# Binder substitutions against D-alanine--poly(phosphoribitol) ligase subunit 2

Target, D-alanine--poly(phosphoribitol) ligase subunit 2: MTNYVQWLKGWFAERAPEIKLAPEENFFEQGAIDSFGVIELIEEIEENYSIRFSNEDFQDRRFSSIKGLGELLAEKSQP

Starting nanobody, the first template, numbered sequentially along its chain: DVQLVESGGGLVNPGGSLRLSCAASGRTLSDAIMGWFRQAPGKEREFVVAIRGDGKTADAVSLEGRFTISRDNAKNTVYLQINSLRPEDTAVYYCASHEGLSGTFVLRDDSWDYWGQGTLVTVSS

The predicted pose of the binder on its target:
Amino acid sequence: MTNYVQWLKGWFAERAPEIKLAPEENFFEQGAIDSFGVIELIEEIEENYSIRFSNEDFQDRRFSSIKGLGELLAEKSQP
Amino acid sequence: DVQLVESGGGLVNPGGSLRLSCAASGRTLSDAIMGWFRQAPGKEREFVVAIRGDGKTADAVSLEGRFTISRDNAKNTVYLQINSLRPEDTAVYYCASHEGLSGTFVLRDDSWDYWGQGTLVTVSS
């Protein structure tokens, strides 16, 4: 059982340690990641978890918070 | 208000190169994020590449670096250099500008404030 939420918390803590980011908060609105920084996040997720994002995933509103992205990742990792 | 006009599309052979232009009018966009999207027949519009006001660029990983964005602020114009063209690159290419600073990101369509009408690139098969 992969804990995507825990991994994401660590990722943001490393890159934006000054931002206290609750799992429900929009990490773009909180300034924890900018419009370009998400490309790096996507690359690391695809490498670490062998997940392939589609354009539909980027349009998913859950792709904006640790909790939401964690749910999306859990759905994509199920056969 | 901003108007974006793409040009430079056309028919090209596989392996060829093409340079698209996006002229902006109405407002100087030197601080805006500028980007290119494309839409192939029967598919959703997808992110290609973007450039930030400080010159940093990001492109879609799946495009293998074949697409290069550049910006000429003196001409208020953004360019897309497309190399090693393949038949699957056939699409309408759209220029867009993103002035918003929070709440969204470059891969999401609704984050972009202004869009051009598009220019068609056809790669012969």

Every structure and every outcome below is computed by a structure prediction model; none has been tested in the laboratory.

## T104→A, F105→K, R108→S

All three substitutions fall in the binder's CDR3. T104 only grazes the target's F28 and S35. F105 sits among the target's F28, S35, V38, F58 and F63. R108's side chain hydrogen-bonds to the backbone of the target's F58 and D60 and lies over Q59, with its positive charge close to that of R61. Is this variant a poorer binder of the target than the template?

Result: Yes, it is predicted to be a poorer binder, and the template stays. The model settles on no trustworthy placement, so there are no new contacts to read. One likely factor is K105, which would bring a charge into a largely hydrophobic patch.

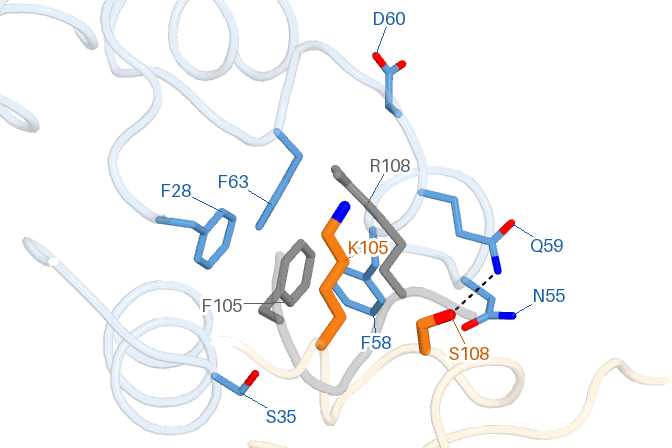
Close-up of F105→K and R108→S, with the old side chains gray, the new ones orange and the target's residues, including F28, F58, Q59 and F63, blue. In every panel, a dashed line is a polar contact in that particular model; a bond that most other predictions lack is treated as absent in the text.

## I33→S, R108→N

The binder's I33, in CDR1, rests on the target's F36. R108 is again the arginine that bonds to the backbone of F58 and D60 beside Q59. What is the expected binding outcome of I33→S with R108→N?

Result: Probably diminished binding; the template is kept. No reliable complex is predicted. Serine is smaller and more polar than isoleucine, so it probably suits the aromatic F36 less well, though N108 may share the blame.

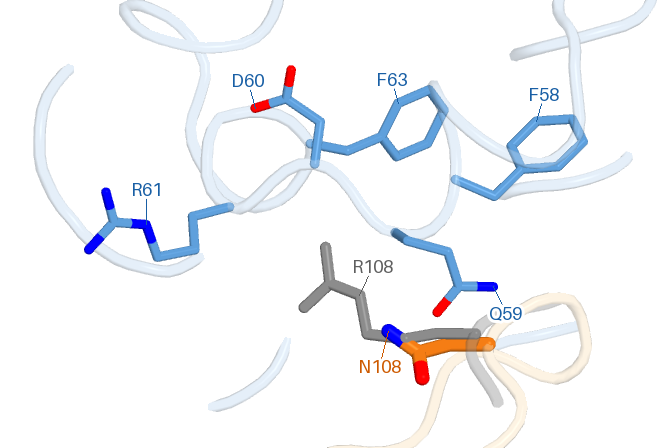
Close-up of R108→N, with the target's F58, Q59, D60, R61 and F63 drawn.

## I33→S, R108→E

The same I33→S substitution now comes with a negative charge at binder position 108, close to the target's positively charged R61. Would you kindly say whether this variant is a gain or a loss for predicted binding?

Result: Seemingly a loss, and the template does not change. The model again gives no dependable placement. On charge alone, E108 might look attractive beside R61, but any such benefit does not rescue this pair of substitutions.

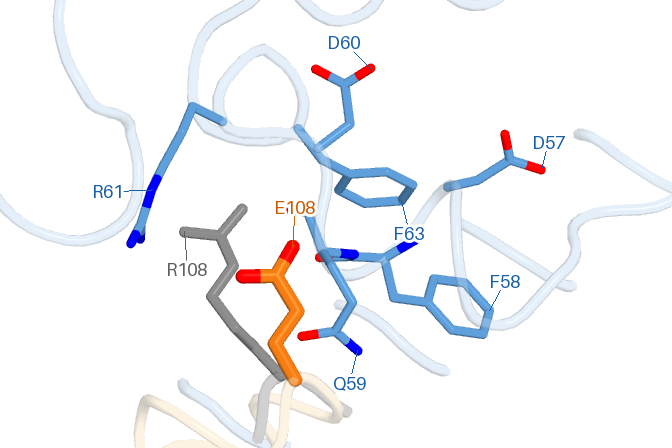
Close-up of R108→E, the variant laid onto the earlier design's pose, with the target's D57, F58, Q59, D60, R61 and F63 drawn.

## K56→R, F105→N, L107→W

K56, in the binder's CDR2, just reaches the target's F36. F105 fills the patch around F28, V38, F58 and F63, and L107 lies against I39 and F58. Is this variant a poorer binder of the target than the template?

Result: No, it is predicted to be a better binder, and all three substitutions carry forward. R56 now lies on F36 and its side chain hydrogen-bonds to that residue's backbone. N105 touches F28 and bonds to the backbone of F58, while W107 covers S35, V38 and F58. The binder's T104 also gains a backbone hydrogen bond to S35. The large aromatic W107 probably suits this hydrophobic surface, but the three effects cannot be separated.

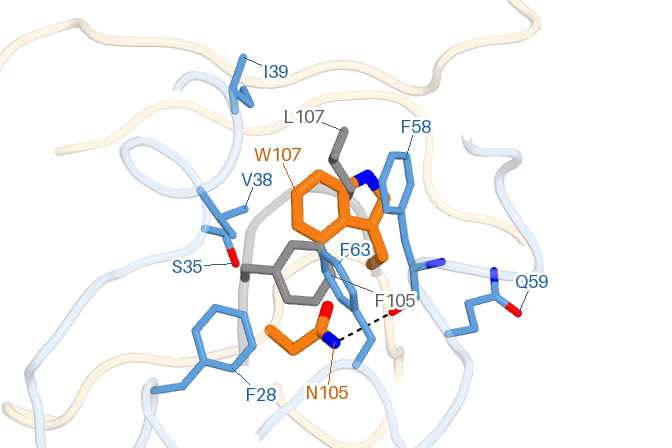
Close-up of L107→W and F105→N, with the target's F28, S35, V38, I39, F58, Q59 and F63 drawn.

## R56→Y, R108→Y

In the new template, R56 holds the target's F36 as just described. R108's side chain bonds to the backbone of Q59 and lies against Q59 and R61. What is the expected binding outcome of replacing both arginines with tyrosine?

Result: Probably much diminished binding; the template stands. No credible complex emerges. Tyrosine lacks arginine's positive charge, which may matter at either site, but the design does not show which loss weighs more.

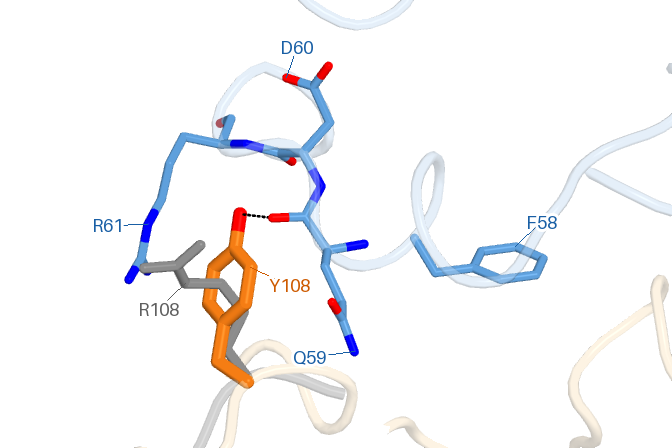
Close-up of R108→Y, with the target's F58, Q59, D60 and R61 drawn.

## V106→I, W107→L

The binder's V106 makes a backbone hydrogen bond to the target's S35 and touches S35 and F36. W107 covers S35, V38 and F58. Is this design a gain or a loss for predicted binding, in your view?

Result: Seemingly a loss, so the template remains. The binder shifts on the target. I106 keeps contact with S35 only, while L107 reaches V38, I42 and F58 and gains a backbone bond to Q59. T104's bond to S35 and N105's bond to F58 both disappear. Leucine's smaller, non-aromatic side chain probably fills the tryptophan's place poorly.

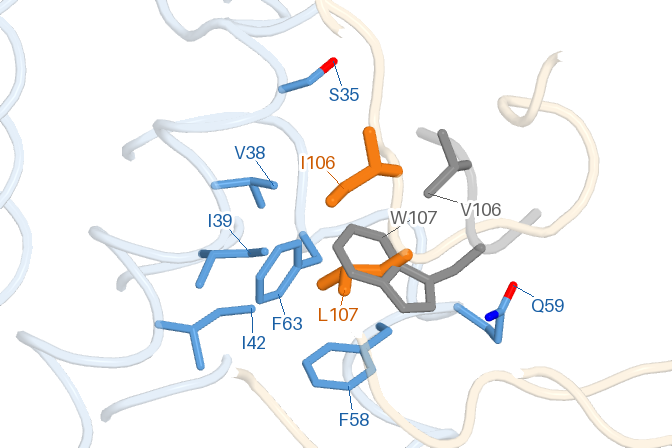
Close-up of W107→L and V106→I, with the target's S35, V38, I39, I42, F58, Q59 and F63 drawn.

## G103→S, N105→H

G103 comes only just within reach of the target's F28 and E29. N105 lies on F28, and its side chain hydrogen-bonds to the backbone of F58. Is this variant a poorer binder of the target than the template?

Result: Yes, a poorer binder by prediction, and the template is unchanged. The model cannot place the variant with confidence, so the contacts offer no explanation and neither substitution can be singled out.

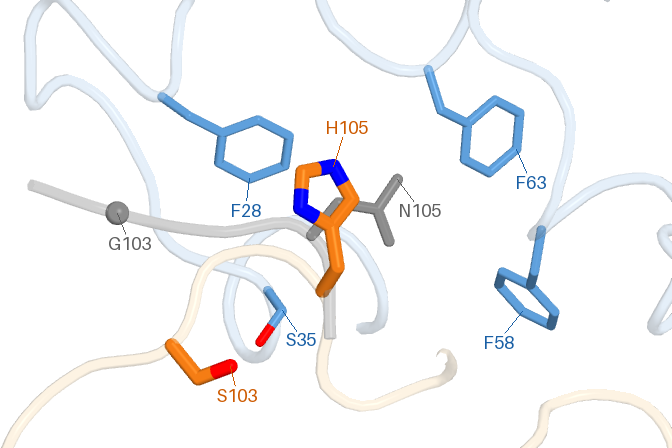
Close-up of N105→H and G103→S, with the target's F28, S35, F58 and F63 drawn.

## A50→L, R52→V, T57→F

These three binder residues are in CDR2 and face the target's F36. A50 rests against it, T57 skims it, and R52 touches it while forming a salt bridge with D34. What is the expected binding outcome?

Result: Probably much diminished binding; the template is retained. The prediction yields no usable interface. L50 is bulkier than alanine and may crowd the surface at F36, but the loss of R52's charge could contribute too.

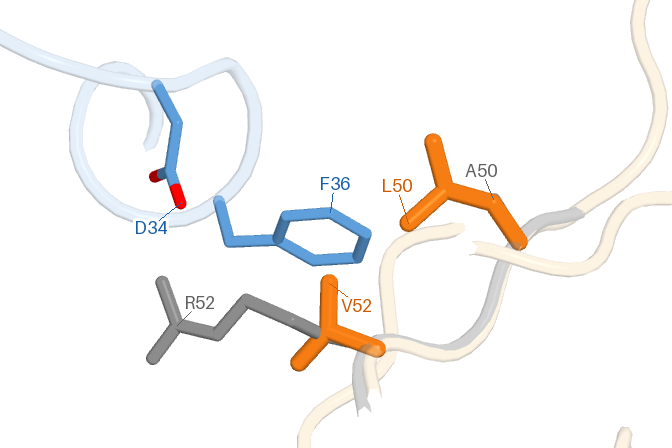
Close-up of R52→V and A50→L, the variant laid onto the earlier design's pose, with the target's D34 and F36 drawn.

## T57→N, T104→V, R108→K

T57 skims the target's F36, T104 makes a backbone hydrogen bond to S35, and R108 bonds to the backbone of Q59 near R61. Would you call this variant a gain or a loss for predicted binding?

Result: Seemingly a loss, and the template holds. No firm placement is found. K108 keeps the positive charge, so loss of charge at that position cannot be the explanation; the cause stays open.

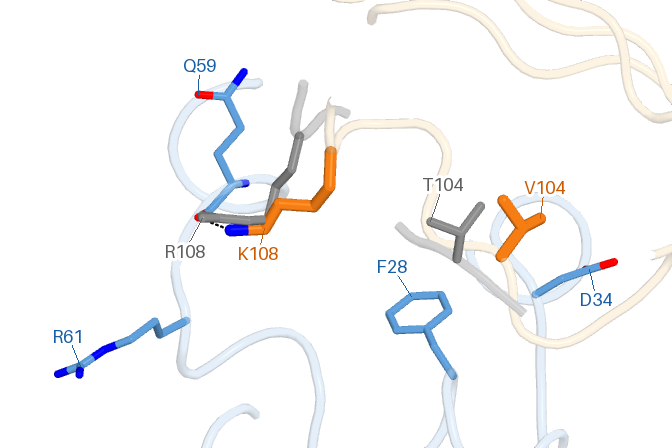
Close-up of T104→V and R108→K, with the target's F28, D34, Q59 and R61 drawn.

## I51→L, G103→D, R108→Q

The binder's I51 makes slight contact with the target's F36, and G103 does the same with F28 and E29. R108 keeps its place at Q59 and R61. Is this variant a poorer binder of the target than the template?

Result: Yes, it is predicted to be poorer, and the template stays. The model commits to no complex. D103 would put a negative charge near the target's negative E29, a plausible handicap, though not one isolated here.

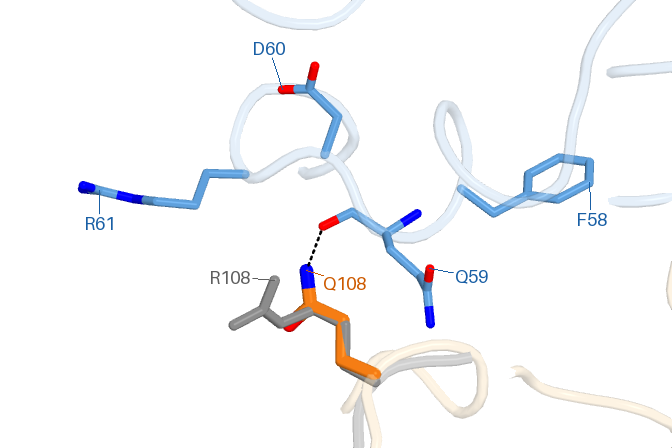
Close-up of R108→Q, with the target's F58, Q59, D60 and R61 drawn.

## R52→S, T104→P

R52 forms a salt bridge with the target's D34 and lies on F36. T104 offers S35 a backbone hydrogen bond. What is the expected binding outcome of this design?

Result: Probably unchanged binding, so the template is not replaced. S52 still touches F36, and P104 keeps the backbone bond to S35. The binder's R56 now forms a salt bridge with D34, which may compensate for the missing R52 charge.

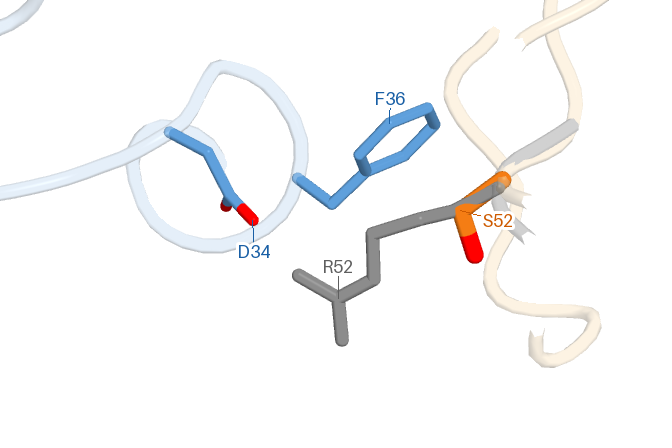
Close-up of R52→S, with the target's D34 and F36 drawn.

## T57→I, G103→A

T57 has only a light touch on the target's F36, as G103 has on F28 and E29. Is this variant a gain or a loss for predicted binding?

Result: Seemingly a loss; the template remains. I57 still meets F36 only lightly, and A103 now lies against F28. The binder's V106 loses its contact with F36, which may contribute, but the contacts do not fully account for the result.

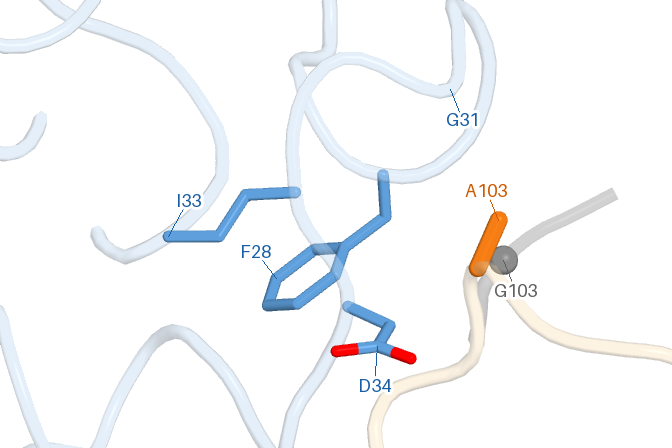
Close-up of G103→A, with the target's F28, G31, I33 and D34 drawn.

## I51→R, V106→I

I51 lies at the edge of the target's F36. V106 touches S35 and F36 and makes a backbone hydrogen bond to S35. Is this variant a poorer binder of the target than the template?

Result: No, it is predicted to be a better binder, and both substitutions carry forward. R51 still makes only marginal contact with F36, and I106 keeps all of V106's contacts. The binder's V61 even loses its contact with F58, so the contacts do not explain the gain.

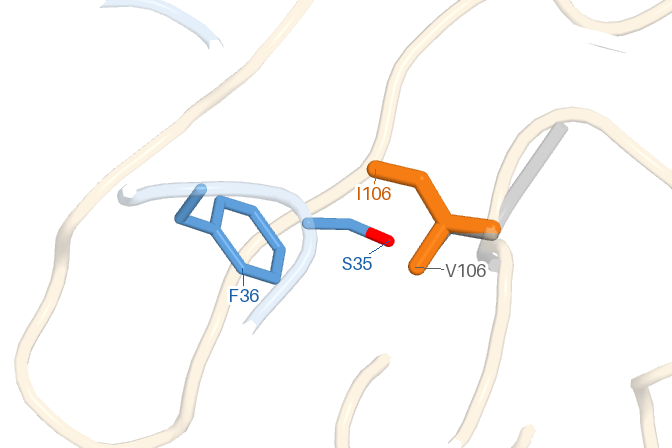
Close-up of V106→I, with the target's S35 and F36 drawn.

## G103→R, T104→V

G103 still scarcely meets the target's F28 and E29, and T104 contributes its backbone hydrogen bond to S35. What is the expected binding outcome?

Result: Probably much improved binding, and both substitutions join the template. R103 lies against E29 and G31, while V104 keeps the bond to S35. The binder's S102 gains a hydrogen bond to D34, and W107 a backbone bond to Q59. R103's positive charge probably suits the negative E29, though V104's share is unknown.

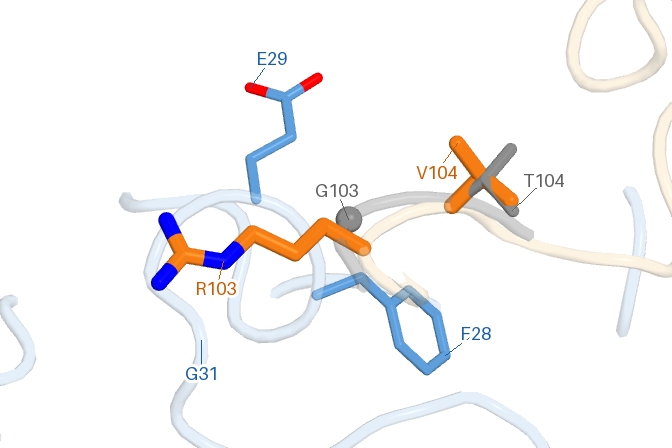
Close-up of G103→R and T104→V, with the target's F28, E29 and G31 drawn.

## I106→P, W107→G

I106 holds the target's S35 through a backbone hydrogen bond and touches F36. W107 covers S35, V38 and F58 and makes its backbone bond to Q59. Is this design a gain or a loss for predicted binding?

Result: Seemingly a large loss; the template is kept. The binder shifts, P106 moves onto S35, V38 and I39, and G107 has little contact with F58. R52's salt bridge with D34 and R56's bond to F36 are lost. Glycine has no side chain to replace the tryptophan's broad surface, a likely part of the problem.

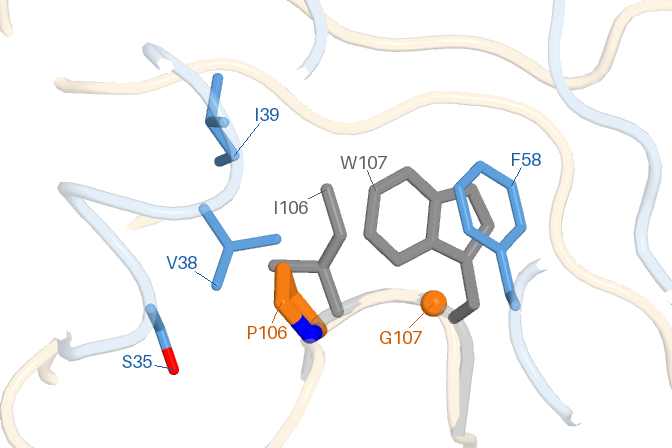
Close-up of W107→G and I106→P, the old binder laid onto the new pose, with the target's S35, V38, I39 and F58 drawn.

## I33→T, S102→T, I106→L

I33 rests on the target's F36, S102 touches and hydrogen-bonds to D34, and I106 holds S35 and F36. Is this variant a poorer binder of the target than the template?

Result: Yes, a far poorer binder by prediction, and the template stays. Yet T33 still touches F36, T102 still bonds to D34, and L106 keeps its predecessor's contacts. The contacts therefore do not explain so large a drop.

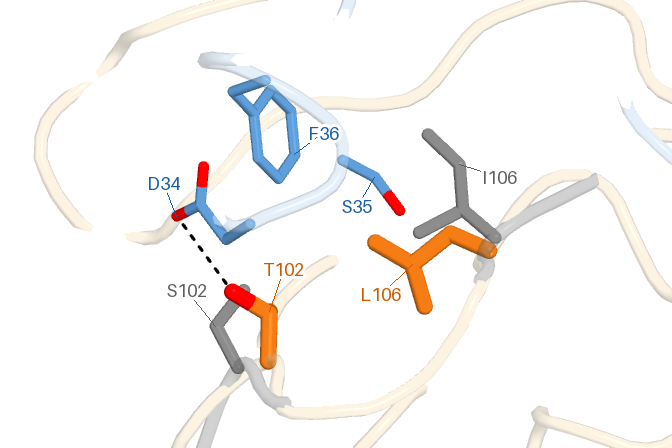
Close-up of I106→L and S102→T, with the target's D34, S35 and F36 drawn.

## S102→A, N105→T, I106→V

S102 bonds to the target's D34. N105 touches F28, and its side chain bonds to the backbone of F58 and to S64. I106 sits on S35 and F36. What is the expected binding outcome?

Result: Probably much diminished binding, with the template unchanged. A102 has no lasting contact with the target, and T105 has only a faint one with S35. V106 keeps the contacts of I106. R56 and R108 also lose their bonds to the backbone of F36 and Q59. Alanine's side chain cannot hydrogen-bond to D34, which probably contributes.

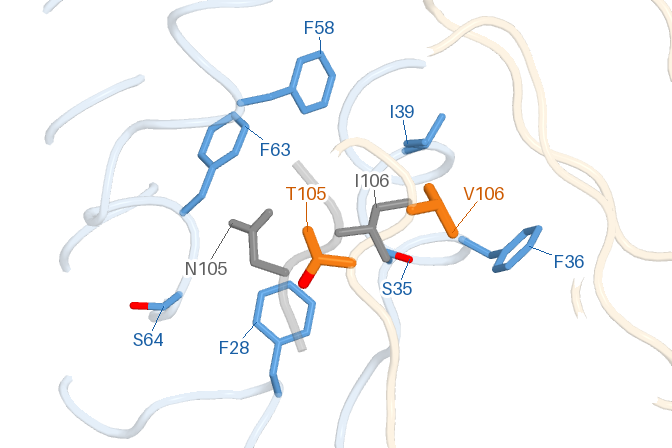
Close-up of I106→V and N105→T, with the target's F28, S35, F36, I39, F58, F63 and S64 drawn.

## A50→W, R103→H, N105→L

A50 lies against the target's F36, R103 against E29 and G31, and N105 bonds to F58 and S64 beside F28. Is this variant a gain or a loss for predicted binding?

Result: Seemingly a large loss, so the template stands. The model reaches no convincing arrangement. L105's hydrocarbon side chain cannot make N105's hydrogen bonds, one likely cause among three substitutions.

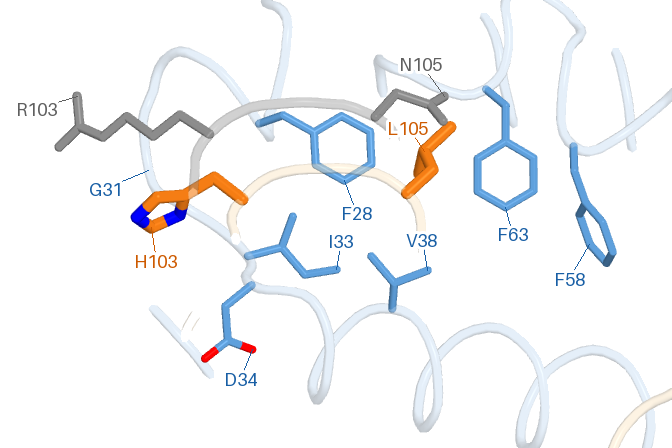
Close-up of N105→L and R103→H, with the target's F28, G31, I33, D34, V38, F58 and F63 drawn.

## The best design

The overall best is the template left standing, with R51, R56, R103, V104, N105, I106 and W107 in place of the starting residues. It is predicted to bind far better than the starting nanobody.

Best design: DVQLVESGGGLVNPGGSLRLSCAASGRTLSDAIMGWFRQAPGKEREFVVARRGDGRTADAVSLEGRFTISRDNAKNTVYLQINSLRPEDTAVYYCASHEGLSRVNIWRDDSWDYWGQGTLVTVSS

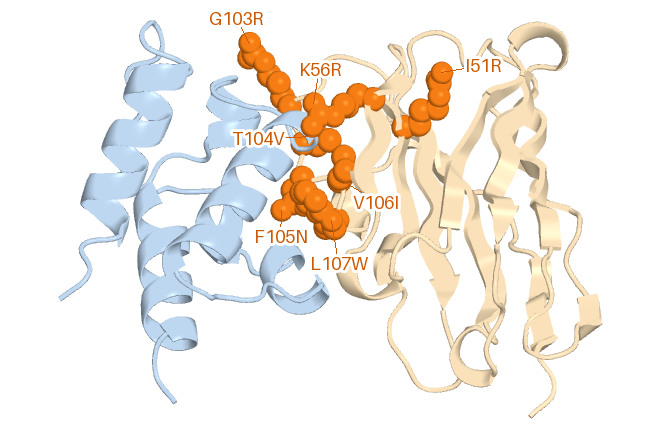
The whole final complex, with the target pale blue, the binder pale orange and the side chains that differ from the start shown as orange spheres.

## What this target wants from a binder

The predictions favor a binder that covers the target's F36 with compact, nonpolar residues: I33, A50 and A58. Serine or threonine at 33, and leucine or tryptophan at 50, appear only in losing designs. A58 is never varied. Around F36 and D34, arginine at 56 is favored; R52 supplies a salt bridge, but serine there is tolerated in one design.

In CDR3, a large aromatic at 107 suits the surface of V38 and F58, and both leucine and glycine fare worse. Position 105 favors asparagine, which can hydrogen-bond to F58 and S64. Arginine at 103 suits the region of E29, where the small, acidic or histidine alternatives all lose. S102 is best left to bond with D34, and isoleucine at 106 is favored beside S35 and F36. R108 is worth keeping at Q59 despite the nearby R61, since every replacement, even lysine, sits in a losing design.

The things to avoid are bulk at 50, lost aromatic surface at 107 and negative charge near E29. Because substitutions always come in groups, these are leanings rather than proven effects of single residues.